The target is an XRE family transcriptional regulator from Alphaproteobacteria, possibly just one domain of it.

Target sequence: MNFEQKEALARTRKSDPEAIRARLKAARVVVGLGQKEFAEAVQVKQTTYNSQEIKGRPSLEVIRYLHTNHRIDANFILFGDFVQLPGDIQTALFEALSSHD

Starting binder sequence: SKKEERAQKIADAFEQILRALLARVMSYAKKGGTLKQIDALIKAIKKTMKAVDKQIEKNKGSKKLFGKFEALGFALEIALDLKKLLKAEEKAKQ

Computed backbone of the complex, before any changes:
Amino acid sequence: MNFEQKEALARTRKSDPEAIRARLKAARVVVGLGQKEFAEAVQVKQTTYNSQEIKGRPSLEVIRYLHTNHRIDANFILFGDFVQLPGDIQTALFEALSSHD
Amino acid sequence: SKKEERAQKIADAFEQILRALLARVMSYAKKGGTLKQIDALIKAIKKTMKAVDKQIEKNKGSKKLFGKFEALGFALEIALDLKKLLKAEEKAKQ
């Protein structure tokens, strides 16, 4: 996958709710947890997390959890930037993004 | 088209501002910050949102500018969450 294909898949420079939702869902898939288990790991109510994922508007707690525990930073979630991420994380994220297209 | 190129250039400029604002929010979330600092940041985010809104009006139909407004709204929510946490920490010390 070349750079332009990666940008298209990550929706780089797009910050609409659908782009953020796609990246947030991919991040959760990389963590390896369903919505219930992910909400429990972040210590947020499942219904609250499910709403955040649907709306593409994760809370500070979710963003900090992904960065601190899984090395997926806010620049990926908000902007679709990926070159700053560790190589293993990039590979996993693009695999997750590809499975939904 | 020249309209699309101008809207893209404006969106790119707001993207740089948004990235700086987000970096500041996340720095305060990681290292701590004061209520004065977070209030100043919230004000800056809101001012930037008003500026983007004016540009959306001038560039009717620009999805790229709507995207920046939505991203700023997201950055604002994160900053407001941080303010709540800082307030709770201050109250717990009293």

Every structure and outcome described here was computed by a predictive model, and none was measured.

## Trial 1: A71D

A71, in the binder's third helix, only grazed target S15. With aspartate there, the variant scored below the starting design, and the change was dropped. The model could not place this binder with confidence. A charged group may be hard to accommodate where only a methyl group had been.

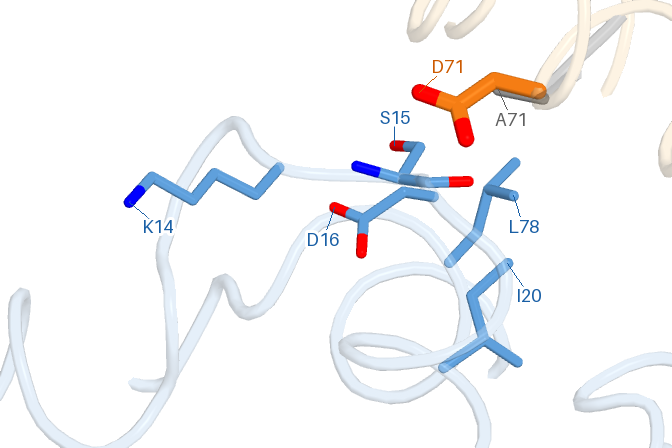
A71D overlaid on the earlier pose, with the old side chain in gray, the new one in orange, and target residues including S15, I20 and L78 in blue. The close-ups each come from a single predicted structure, whose polar contacts are dashed; a bond that most other predictions lack is treated as absent in the text.

## Trial 2: E70A

Next door, binder E70 rested against target P17. Shortening it to alanine was predicted to impair binding severely, so E70 stayed. No reliable complex emerged. Glutamate offers a short hydrocarbon stretch as well as a charge, and alanine probably could not reach as far across the proline ring.

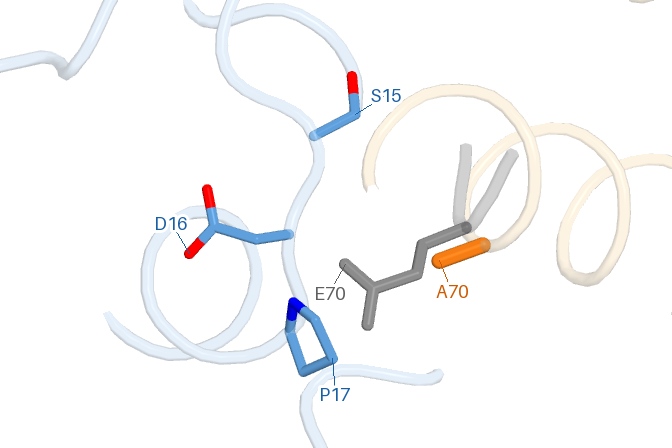
E70A beside target S15, D16 and P17.

## Trial 3: L18R and G73F

Binder L18, in the first helix, lay against target F79, while G73, in the third, had marginal contact with target R57. The double variant underperformed the starting design in silico and was set aside. Its position on the target was uncertain. Either a charge beside the aromatic ring or a bulky group in place of glycine could have been responsible.

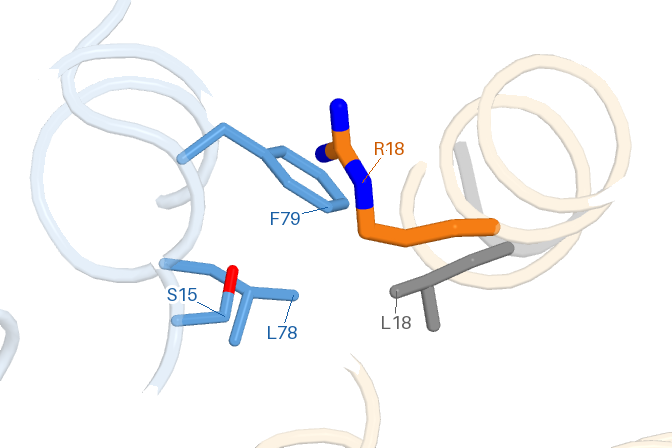
L18R superimposed on the earlier pose, near target S15, L78 and F79.

## Trial 4: E70P

Proline replaced E70, the binder residue that leaned on target P17. This gave a far poorer predicted binder, which was discarded. The model found no convincing arrangement for the pair. Proline can distort a helix, but alanine had also fared badly, so losing the glutamate side chain was the simplest shared explanation.

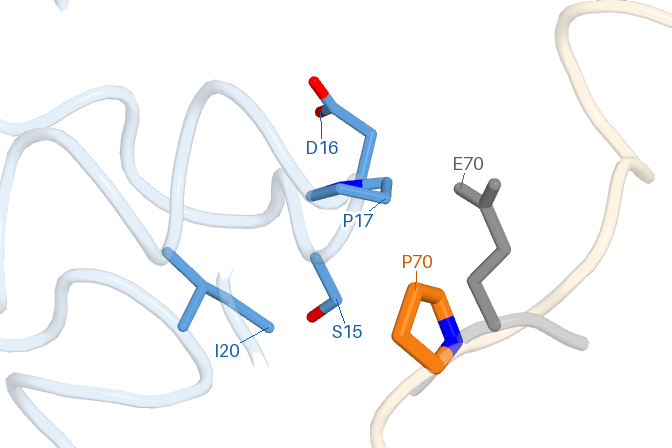
E70P with target S15, D16, P17 and I20.

## Trial 5: R19N and K68I

Binder R19, in the first helix, lay along target F79 and formed a salt bridge with target D81. Binder K68, in the third, hydrogen-bonded to the backbone of target R13. The variant scored far below the starting design, and neither change was kept. Its binding mode was unresolved. Asparagine cannot form a salt bridge and isoleucine has no side-chain donor, so either loss might have mattered.

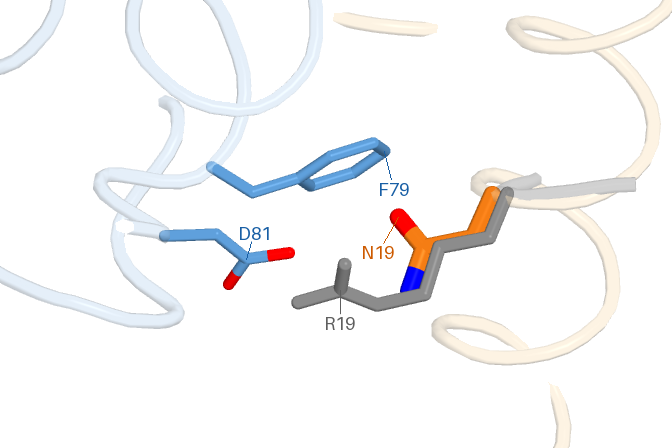
R19N mapped onto the earlier pose, next to target F79 and D81.

## Trial 6: D12N and L22K

Both changes fell in the binder's first helix, where D12 had no lasting contact with the target and L22 nestled against target A74, L78 and F79. Together they were predicted to impair binding, and the starting design remained in place. The complex could not be modelled confidently. Lysine in a hydrophobic patch was a plausible cause, though its effect was not separated from that of D12N.

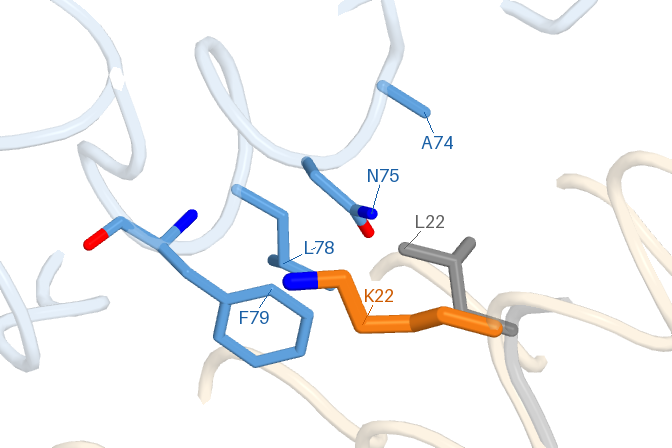
L22K overlaid on the earlier pose, among target A74, N75, L78 and F79.

## Trial 7: L22I

Binder L22, in contact with target A74, L78 and F79, was exchanged for its isomer isoleucine. The variant outperformed the starting design in silico by a wide margin and became the best design so far.

I22 kept L78 and F79 but no longer reached A74, and binder K68 lost its hydrogen bond to the target R13 backbone. The contacts therefore did not explain the gain. Isoleucine branches closer to the backbone than leucine, and that shape may have suited the patch better while keeping it hydrophobic.

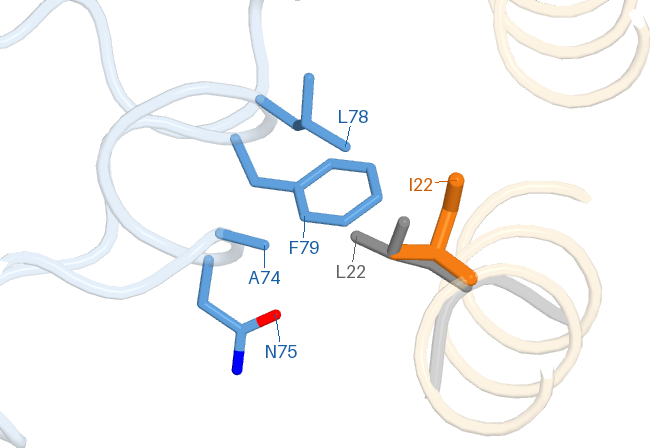
L22I facing target A74, N75, L78 and F79.

## Trial 8: L85Y

Late in the binder's third helix, L85 just brushed target R64. Tyrosine here scored far below the best design so far and was not retained. Y85 made no persistent contact with the target, although binder K68 regained its bond to the target R13 backbone. The large ring may have fitted poorly at this edge, but the contacts gave no clear reason for so large a drop.

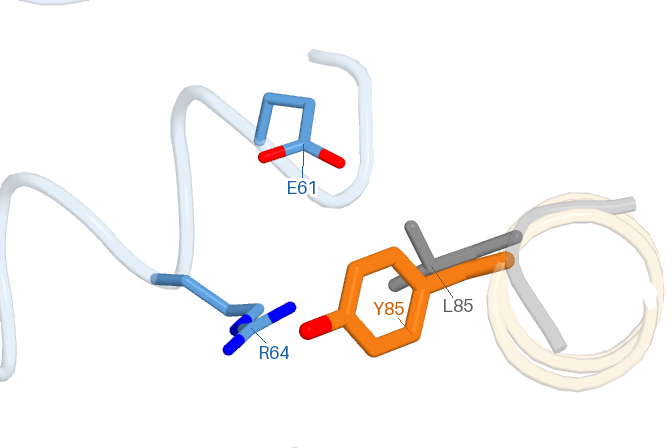
L85Y near target E61 and R64.

## Trial 9: E15Q

Binder E15, in the first helix, sat against target F79. Its neutral counterpart, glutamine, was predicted to improve binding, and the best design so far now carried both L22I and E15Q.

Q15 lay against target R13 instead. Elsewhere, binder M26 gained contact with target R64, and binder K68 recovered its hydrogen bond to the R13 backbone. An uncharged side chain of similar length may have been easier to bury in this region, letting the helix settle differently.

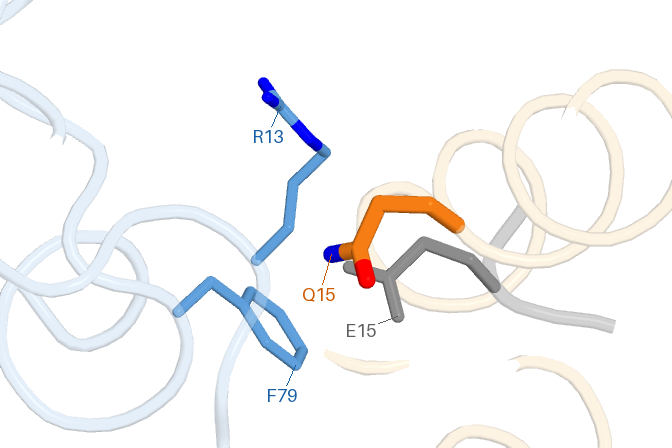
E15Q with target R13 and F79.

## Trial 10: F74D

From the third helix, binder F74 reached target I20, R57, P58 and L78. Aspartate made it a much poorer predicted binder, so phenylalanine stayed. The model gave no dependable placement. A short, charged side chain probably left this largely hydrophobic site unfilled, and any attraction to R57 did not appear to compensate.

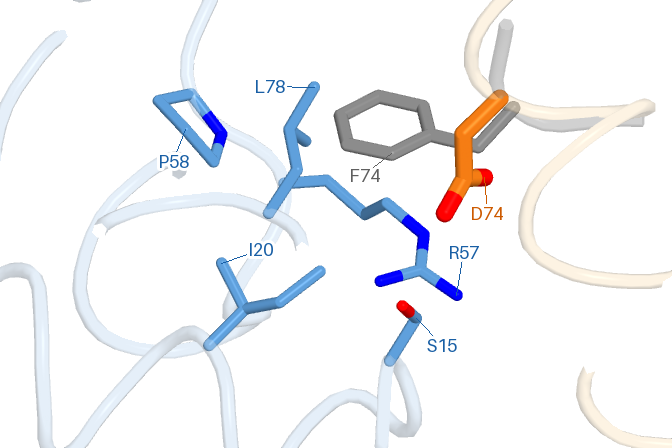
F74D superimposed on the earlier pose, surrounded by target S15, I20, R57, P58 and L78.

## Trial 11: A71D

Aspartate was tried again at binder A71, which still only skimmed target S15. It heavily underperformed the best design so far in silico and was rejected. Once more the docking was uncertain, suggesting that the changes at 15 and 22 had not made this spot more hospitable to a larger, charged group.

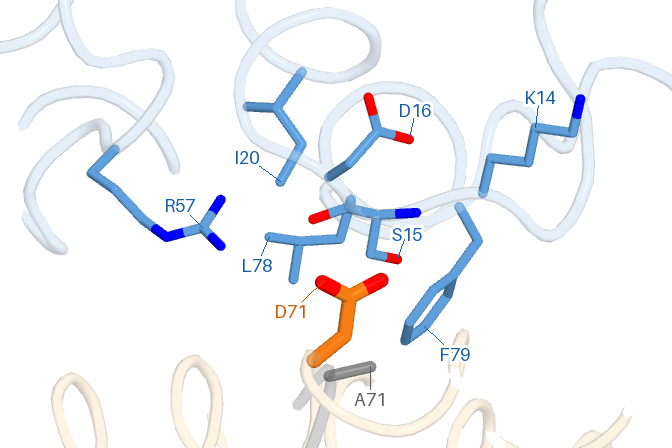
A71D mapped onto the earlier pose, near target S15, I20, R57, L78 and F79.

## Trial 12: K3A and L18I

Binder K3, near the start of the first helix, had no regular partner on the target, whereas L18 touched target F79. The pair of changes was predicted to impair binding greatly and was not carried forward. No trustworthy complex was obtained. Isoleucine's shape may have suited position 18 less well than it did 22, although a contribution from K3A could not be excluded.

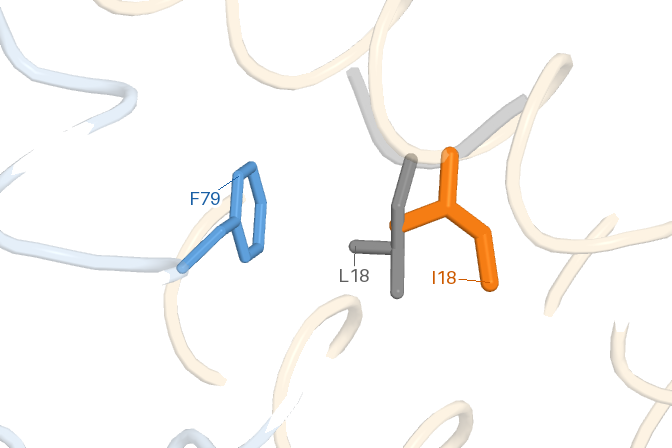
L18I overlaid on the earlier pose, beside target F79.

## Trial 13: R19N

This time binder R19 was changed alone. It contacted target F79 and paired with target D81, while also lying close to the like charge of target R13. The variant scored far below the best design so far, and arginine was kept.

The model could not settle on a placement. Asparagine is both short and neutral, so it probably gave up the ring contact and the salt bridge together, a cost that outweighed any relief from repulsion.

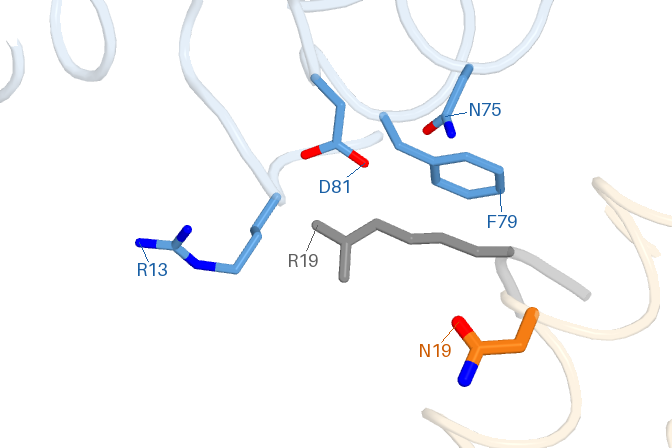
R19N with target R13, N75, F79 and D81.

## Trial 14: I22L

Binder I22, resting on target L78 and F79, was returned to leucine. The reversion was a poorer predicted binder and was dropped. L22 reached target A74 again, but binder M26 lost contact with target R64. Leucine may have seated the helix slightly differently, at the expense of the residue a turn further along.

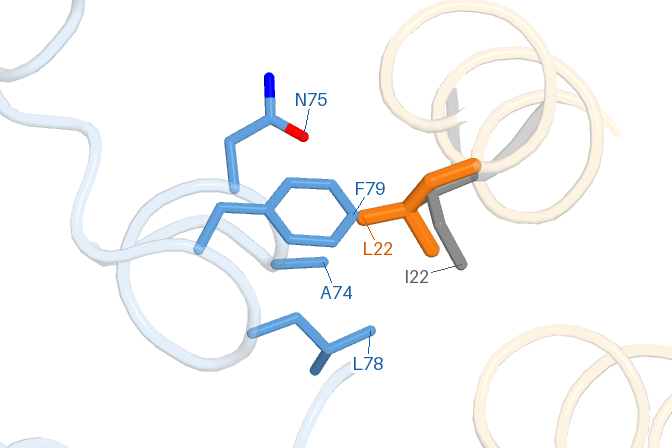
I22L against target A74, N75, L78 and F79.

## Trial 15: K30E and L85I

Binder K30, in the first helix, lightly touched target H67, and binder L85 had glancing contact with target L60 and E61. The double variant scored above the best design so far and took its place, adding both changes to L22I and E15Q.

E30 lay against target R64, H67 and T68 and hydrogen-bonded to H67. I85 remained peripheral, skimming target L60, E61 and R64. A negative charge plausibly suited the neighbourhood of R64 better than lysine had, but neither change was tested alone, so the credit belonged to the pair.

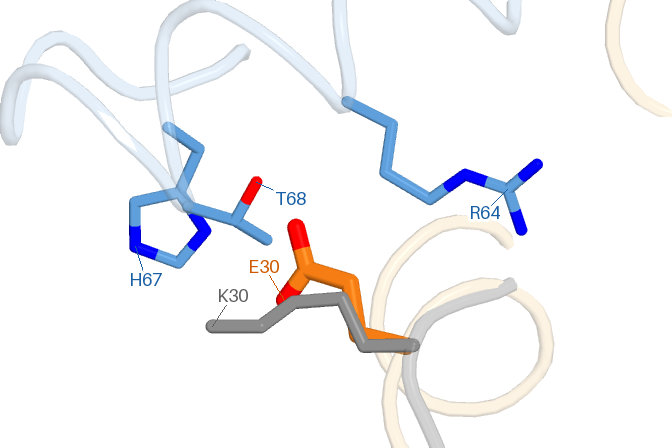
K30E alongside target R64, H67 and T68.

## Trial 16: A71D

Binder A71, still at the fringe of target S15, was changed to aspartate in the updated design. The change was predicted to impair binding sharply, and alanine remained.

Here D71 pressed against S15 and formed a salt bridge with target R57, while binder D81 gained contact with target L60. However, binder Q15 and R19 moved away from target R13, and binder M26 lost target R64. Accommodating aspartate may have shifted the binder at a cost the new salt bridge could not repay, consistent with the earlier trials at this position.

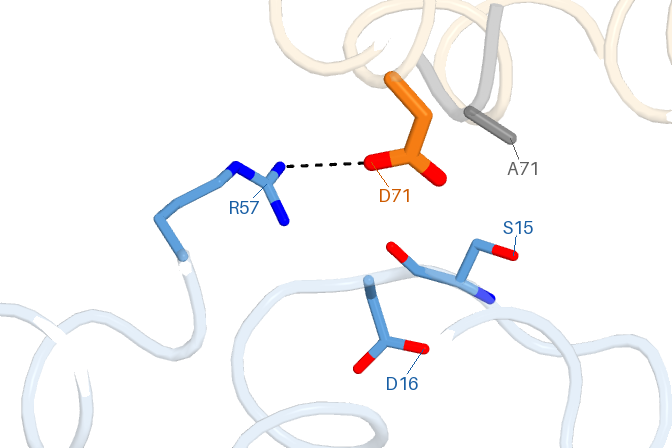
A71D with target S15, D16 and R57.

## Trial 17: I22L

With E30 and I85 present, leucine again replaced binder I22 at its contact with target L78 and F79. The variant underperformed markedly in silico, so isoleucine stayed. L22 regained target A74, but binder M26 and E30 both lost their packing against target R64, and E30 no longer lay against target H67. This supported the idea that the side chain at 22 influences how the rest of the helix meets the target.

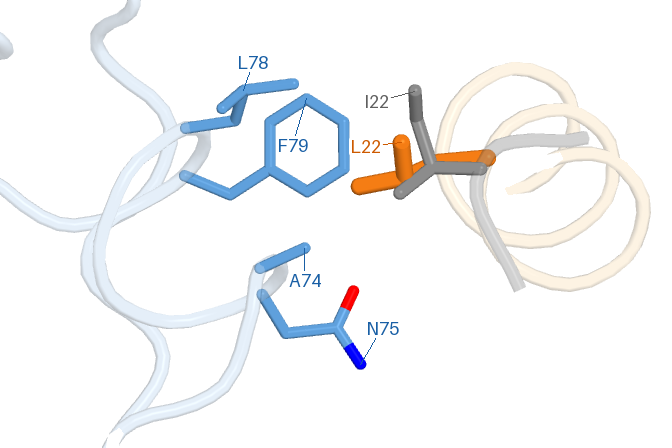
I22L near target A74, N75, L78 and F79.

## Trial 18: D81G

The binder's own D81, in the third helix, had met target L60 in the starting design but now lacked a consistent contact. Glycine there scored far below the best design so far and was discarded. The predicted complex was unreliable. No lost contact explained this, but glycine's flexibility may have loosened the helix that presents binder F74, I78 and L82.

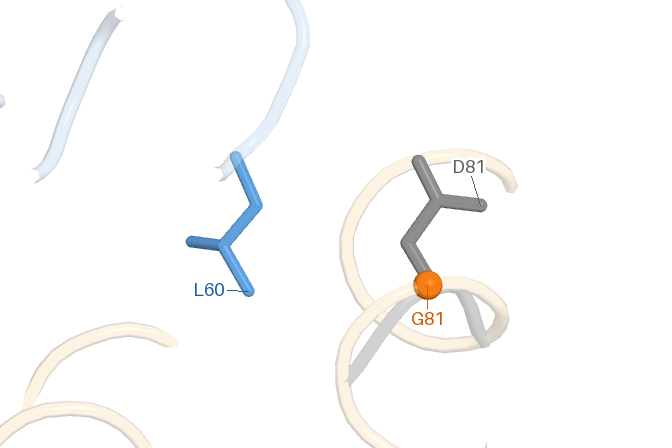
D81G beside target L60.

## Trial 19: I42Q

I42 belonged to the binder's second helix and made no sustained contact with the target. The glutamine variant was a far poorer predicted binder and was not adopted.

Q42 also stayed clear of the target, yet the interface rearranged. Binder Q15 hydrogen-bonded to the target R13 backbone, and binder E70 gained a backbone hydrogen bond with target S15 and contact with target I20. Meanwhile, binder R19 moved away from R13, and binder M26 and E30 lost target R64. A polar residue at 42 may have disturbed the packing between the binder's helices.

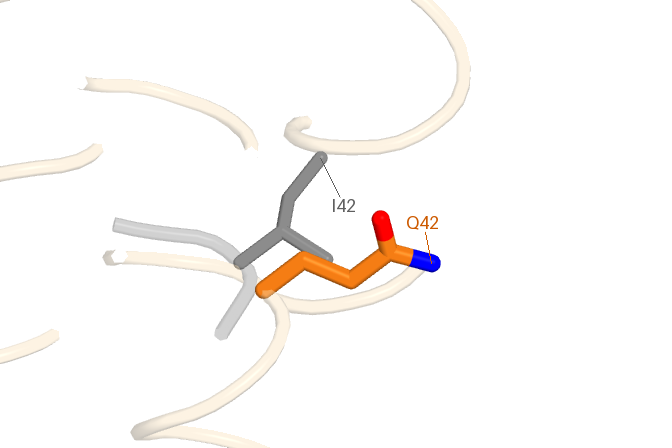
I42Q, with no target residue close enough to be drawn.

## The resulting design

The best design overall came from trial 15 and carried E15Q, L22I, K30E and L85I. It scored far above the starting design, and its interface was predicted with confidence.

Final binder sequence: SKKEERAQKIADAFQQILRALIARVMSYAEKGGTLKQIDALIKAIKKTMKAVDKQIEKNKGSKKLFGKFEALGFALEIALDLKKILKAEEKAKQ

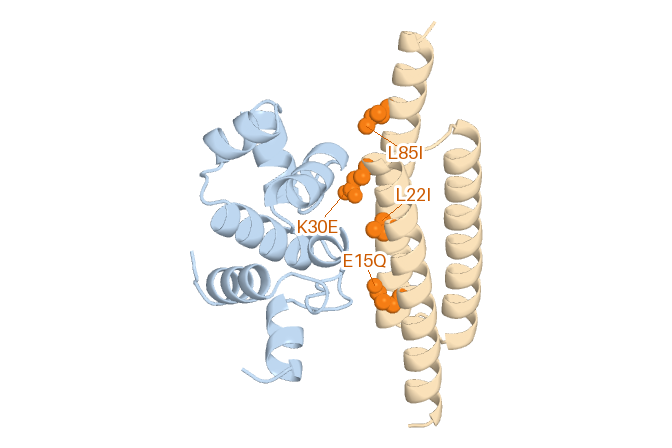
The whole final complex, with the target in pale blue, the binder in pale orange, and side chains that differ from the start as orange spheres.

## What this target wants from a binder

The predictions favored a hydrophobic centre supplied by the binder's first and third helices. Binder L18 and I22 covered target F79, with I22 also reaching target L78, and isoleucine was consistently preferred to leucine at 22. The aromatic ring of binder F74 occupied the site formed by target I20, R57, P58 and L78. Binder M26, I78 and L82 gathered around target L60, though these positions were never varied.

Around that centre, the predictions favored particular polar side chains: neutral glutamine at binder 15 beside target R13, and a long, positive arginine at 19 to span target F79 and pair with target D81. Glutamate at 30, meeting target R64, H67 and T68, was favored in combination with isoleucine at 85. Binder K68 added a hydrogen bond to the target R13 backbone, and the starting design preferred glutamate at 70 to alanine or proline.

The models argued against aspartate at binder 71 or 74, tyrosine at 85, glycine at 81 and glutamine at 42. Charges at 18 and 22 also looked unfavorable, although both were tested only alongside other changes. Extra contacts alone did not ensure better predicted binding: several variants gained some while losing their hold on target R64, and each of those scored below the design it came from.